The target is the DUF7793 domain-containing protein from Arthrobacter.

Target sequence: MSDQFTAHRTDHVLYLHWARGAEITLPLAVEAARILEGLAGGEILPLIVVMGGIDGVAIRARMGMNAYRGFARVALVGDGPVDEVLAGFAHASATSTHYFTSESQALAWIRDSGDDSEESAA

Starting minibinder: SEEALDEMVLRMQYSEQELVNLGKKVYRTPKALGFSQKTIEDVVFWFLRVYKGASKKRAEKVTKEVMKEMN

Predicted starting complex, target first:
Amino acid sequence: MSDQFTAHRTDHVLYLHWARGAEITLPLAVEAARILEGLAGGEILPLIVVMGGIDGVAIRARMGMNAYRGFARVALVGDGPVDEVLAGFAHASATSTHYFTSESQALAWIRDSGDDSEESAA
Amino acid sequence: SEEALDEMVLRMQYSEQELVNLGKKVYRTPKALGFSQKTIEDVVFWFLRVYKGASKKRAEKVTKEVMKEMN
């Protein structure tokens, strides 16, 4: 059933790894979110999503993911030529979301970003 | 089916011409950066698949149209 992804938590960062070739459908996205919510234990945590090699994201899954507000911020990690260009495109997500070509870059962003609202409010 | 529902929602969200127009905008960035036509095609295709939720069939159709119109 859940052979399309794995999820875990390390320190205060959630990780979601999509299988290569996966099509991210709404039912799969809902299942992943429920597991991640359990791992979060009531905390609002940053999420790293490893999605290199996926086959696509279905529209209802995309819409649900854009509207979801359970994570502090989301780092998307891919590994194709698309990723070099997509890093510069805007996202329609309700949550602060940025695109990276490696997990190490994503983690660095999570640790360095801090609270973007602090800079705006100050 | 899930696929049929997704296609119906996609059509409600975006007209085919809107997807073509978005693909043309996306085309320009890698073109300006000097990437190959194959890489540009991949960028357009994956943008549609991942950020716009287009089915494989729809993304292929729209991407082909974008590449034709921008060449």

All structures and binding changes here were predicted by a model, not measured.

Round 1 tested W46K in binder helix 3, and predicted binding was stronger than for the starting design. The tryptophan had rested against target D55 and V82. Lysine lay along target V82 and L86 and formed a salt bridge with target D83, so it probably suited a spot where greasy and acidic groups meet. The swap was kept.

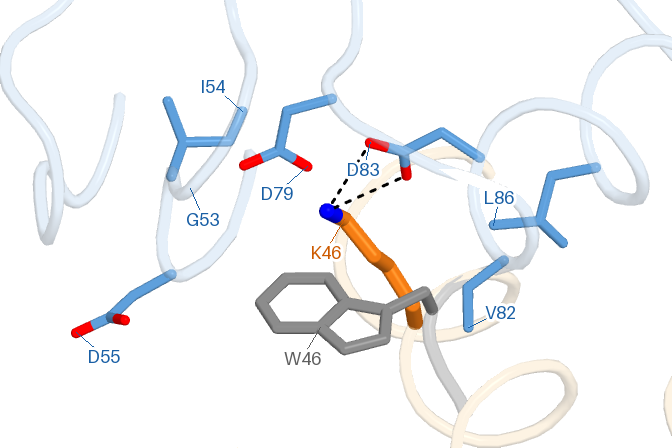
W46K near target D55, V82, D83 and L86, with the old side chain gray, the new one orange and target residues blue. In every panel, a dashed line is a polar contact in that particular model; the discussion ignores those that don't recur across predictions.

With V43G in helix 3, the round 2 binder was predicted to bind about as well as the best design so far. Valine had touched target V82, V85 and L86, whereas glycine only grazed V82 and L86. That packing was apparently dispensable, but the swap was not adopted here.

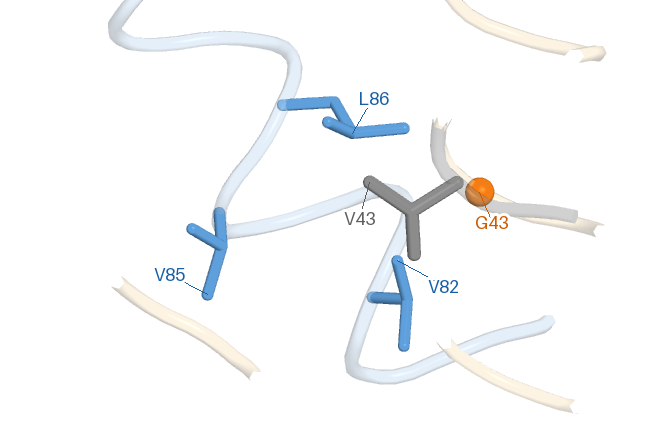
V43G beside target V82, V85 and L86.

In round 3, R49I in helix 3 loosened the modelled grip sharply. Arginine had made a salt bridge to target E23, a hydrogen bond to the target D55 backbone and a contact with target G56. Isoleucine kept only the backbone pairing with target V57, suggesting that a short nonpolar side chain serves this acidic patch poorly. R49 stayed.

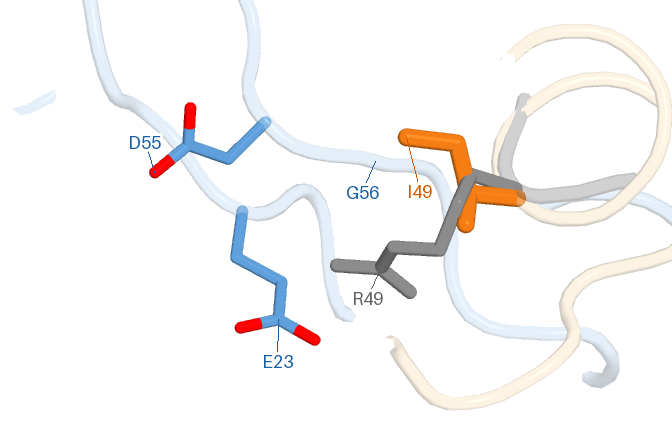
R49I with target E23, D55 and G56.

Round 4 combined K25A and P30L in helix 2 with V43G. Predicted affinity improved. Alanine settled against target F89, which lysine had hardly reached, and leucine took over proline's contact with target V85. Since V43G alone had been neutral, the gain probably came from one or both helix 2 swaps fitting this hydrophobic surface better. All three were carried forward.

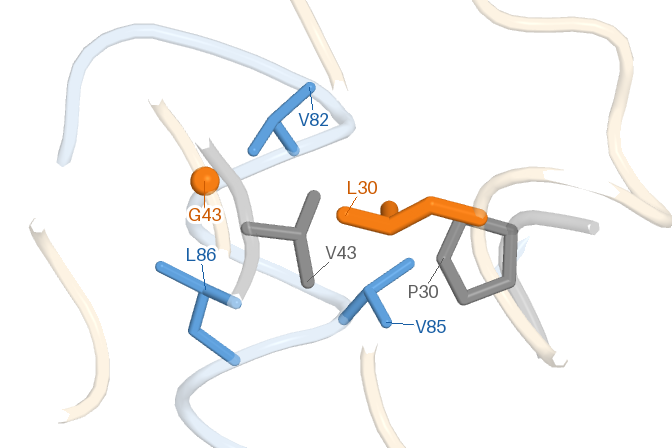
V43G and P30L near target V82, V85 and L86.

The outcome of T39I in round 5 was no real change in computed binding. Both side chains at this helix 3 position merely brushed target V82, so the extra hydrophobicity seemingly had little to work on. T39 was retained.

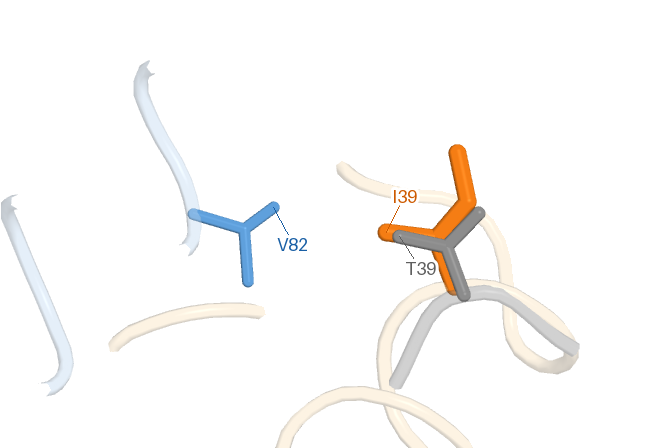
T39I next to target V82.

Round 6 assessed Y14L, in the loop after helix 1, and predicted binding was far weaker than for the best design so far. Tyrosine had only skimmed target I59, and leucine made no stable contact. Binder D6 and L10 also left target I59, and D6 lost its hydrogen bond to the target R60 backbone. The tyrosine, which may help position helix 1, was kept.

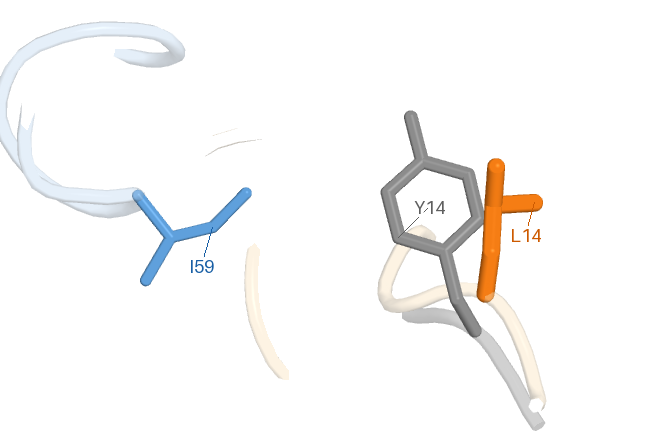
Y14L near target I59.

Carrying K52I at the end of helix 3, the round 7 binder improved in predicted binding. Lysine had lightly touched target I59, and isoleucine did little more, grazing target I59 and R62. Elsewhere, binder Q13 and Y14 closed onto target I59, and binder K46 added packing against target D83, so the benefit may have been indirect. This became the best design so far.

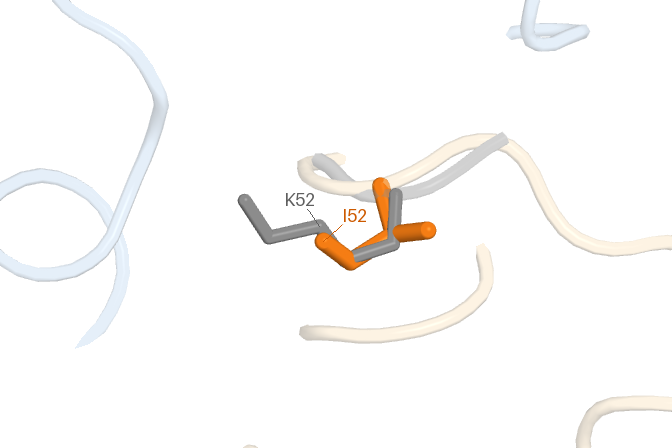
The K52I swap on the binder.

In round 8, E2V in helix 1, Y14S and the reversal I52K greatly slackened the predicted grip. Valine gave up glutamate's salt bridge to target R60 and its contact with target P27. Serine lost the packing on target I59 and the hydrogen bond to target H91 that tyrosine had by then acquired. With a helpful swap undone too, the blame could not be divided, and all three were dropped.

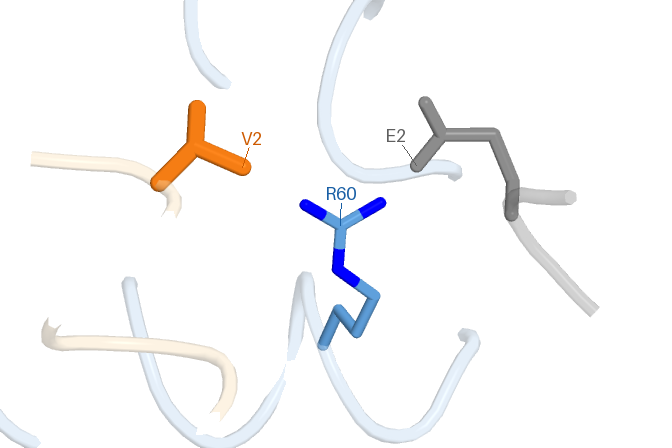
E2V beside target R60, with the old binder laid onto the new pose.

Round 9 brought L5E in helix 1 with K46Y and V50Y in helix 3. Expected affinity fell steeply. The original residues had engaged target R60 (from L5), D83 and L86 (from K46), and I54 and R62 (from V50). The variant could not be placed reliably on the target, so there were no new contacts to explain the loss. It was discarded.

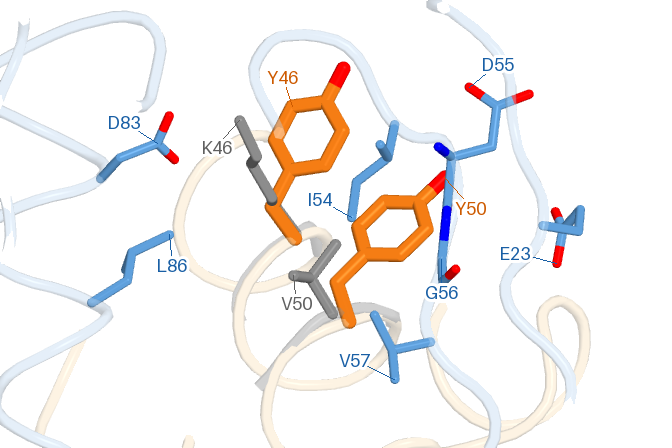
V50Y and K46Y laid onto the earlier design's pose, near target I54, D55, D83 and L86.

The result of Y14A in round 10 was a large loss of predicted binding. Alanine reached neither target I59 nor H91. Together with the leucine result, this suggested that the loop needs tyrosine's ring, its hydroxyl or both, and Y14 stayed.

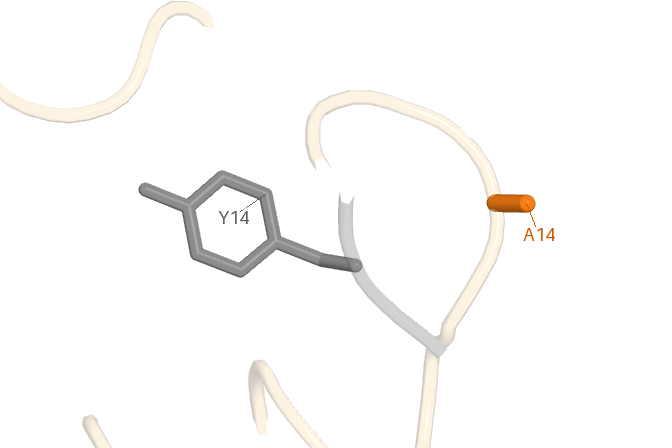
Y14A, with the old binder laid onto the new pose.

Round 11 examined G53Y, in the loop after helix 3, and modelled binding was much weaker than for the best design so far. Glycine had paired its backbone with that of target I59. Tyrosine touched target V57, I59 and R62 and hydrogen-bonded to R62, but the backbone pairing vanished, as did the bond from binder V50 to target R62. Close backbone approach probably mattered more than added bulk, and glycine was kept.

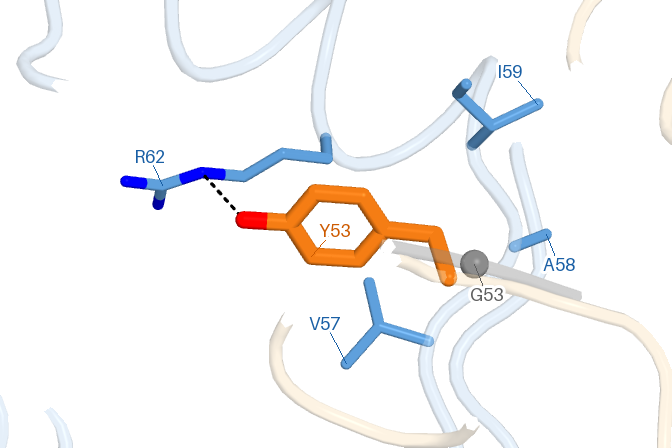
G53Y among target V57, A58, I59 and R62.

With V9W in helix 1 and K46Y and F47M in helix 3, the round 12 binder was impaired in predicted binding. Tryptophan kept valine's contact with target R60 but lost target I59 and M63. Tyrosine still lay against target D83 and L86 without the salt bridge, while methionine preserved contacts with target L86 and F89. Either the lost packing or the lost charge could have contributed, and none of the swaps was kept.

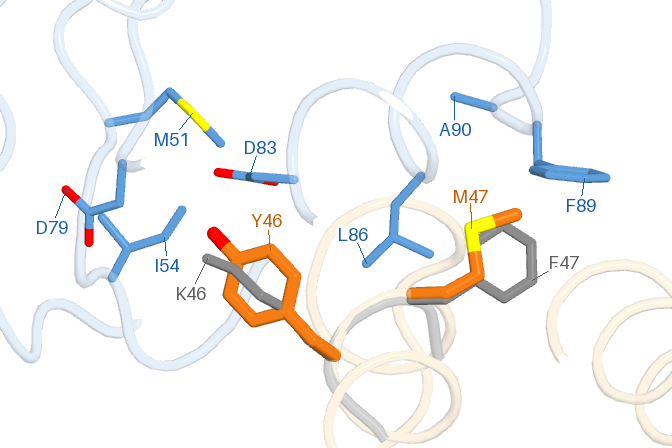
K46Y and F47M near target D83, L86 and F89.

In round 13, Q13V in helix 1 neither tightened nor loosened the computed grip. Valine held on to target I59 and let go of target M63, so that second contact appeared to matter little. Q13 remained.

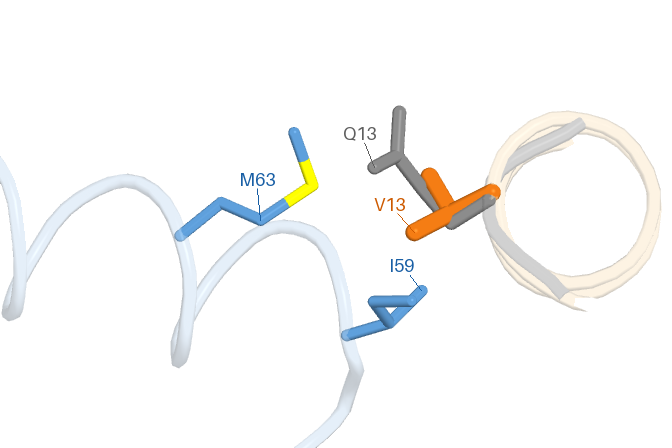
Q13V with target I59 and M63.

Round 14 grouped L10Y in helix 1 with F47I and R49H. Predicted affinity worsened greatly. Tyrosine still met target I59, but isoleucine kept only target L86 and lost F89. Histidine preserved most of arginine's contacts, with a hydrogen bond replacing the salt bridge to target E23. Weaker charge pairing and reduced packing were both plausible causes, and the set was rejected.

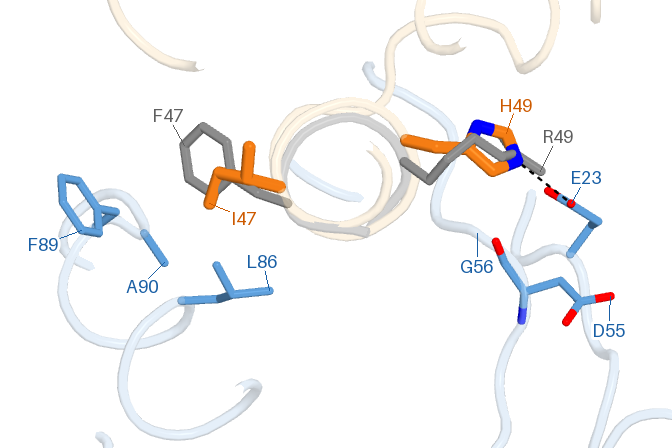
R49H and F47I near target E23, D55, L86 and F89.

The outcome of A25T, F35Y and R49Y in round 15 was a large drop in modelled binding. Threonine stayed on target F89, and the loop tyrosine at 35 on target V82. Binder Y49 hydrogen-bonded to target E23 but lacked the salt bridge and the bond to the target D55 backbone. That made R49Y the likeliest cause, though it was not tested alone. Nothing was carried forward.

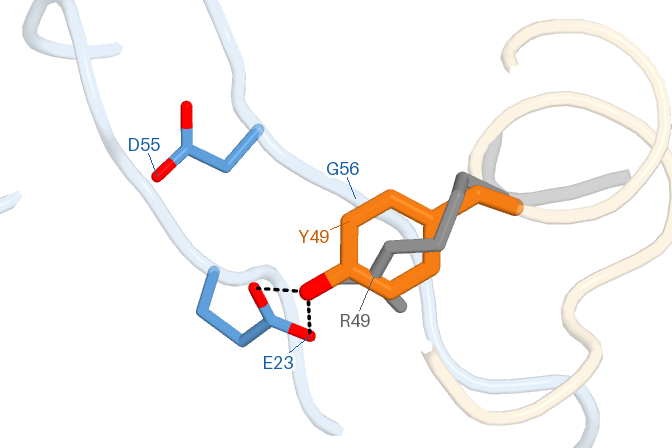
R49Y beside target E23, D55 and G56.

Round 16 tested R49S, and predicted binding was weaker than for the best design so far. Of arginine's contacts, serine retained only the backbone pairing with target V57. New hydrogen bonds from binder Y51 and I52 to target R62, and from Y51 to target D83, apparently did not make up for it. Arginine was kept.

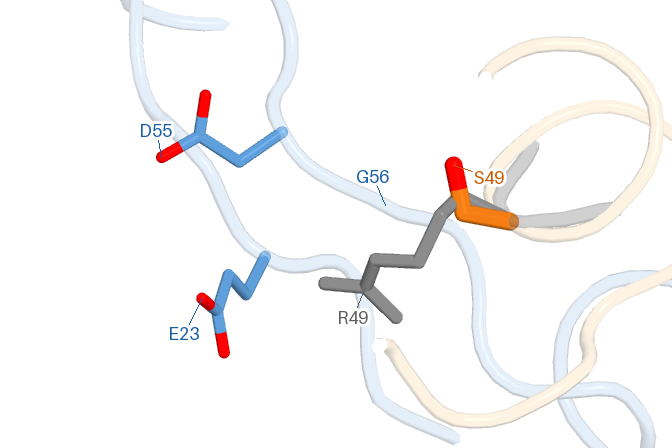
R49S with target E23, D55 and G56.

Carrying D6I in helix 1, the round 17 binder was severely impaired in predicted binding. Aspartate had held target R60 through a salt bridge and a hydrogen bond to its backbone, and had leaned on target I59. Isoleucine only grazed I59, and binder E2 also lost hold of target P27 and R60, suggesting that D6 anchors this end of the helix. The swap was dropped.

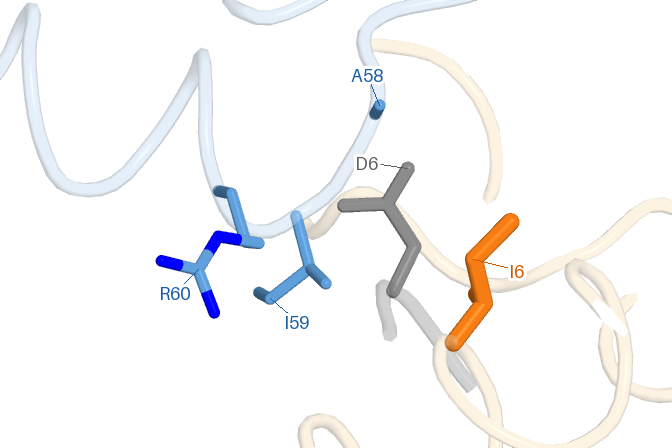
D6I near target A58, I59 and R60.

The best design overall came from round 7. It carried K25A, P30L, V43G, W46K and K52I, and was predicted to bind far better than the start, with a confidently modelled interface.

Final sequence: SEEALDEMVLRMQYSEQELVNLGKAVYRTLKALGFSQKTIEDGVFKFLRVYIGASKKRAEKVTKEVMKEMN

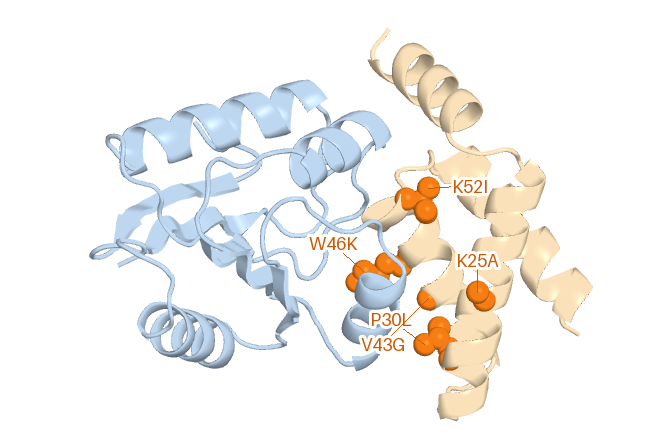
The final complex, with the target pale blue, the binder pale orange and side chains that differ from the start as orange spheres.

For this target, the predictions favor charge pairing at three sites: acidic binder E2 and D6 against target R60, binder K46 against target D83, and binder R49 against target E23 and the D55 backbone. They also favor nonpolar coverage of target V82, V85, L86 and F89, supplied by binder A25, V26, T29, L30, F35, F47 and Y51. Around target I59, the preferred arrangement has aliphatic V9 and L10 on the binder, a tyrosine at 14 that also reaches target H91, and a glycine at 53 that lets the backbones pair. Isoleucine is favored over lysine at binder position 52, while positions 13, 39 and 43 tolerated the swaps tried.

The predictions argue against removing the binder's charges at 6, 46 or 49, replacing Y14 with a smaller side chain, or putting bulk at 53, even when that bulk appears to add contacts.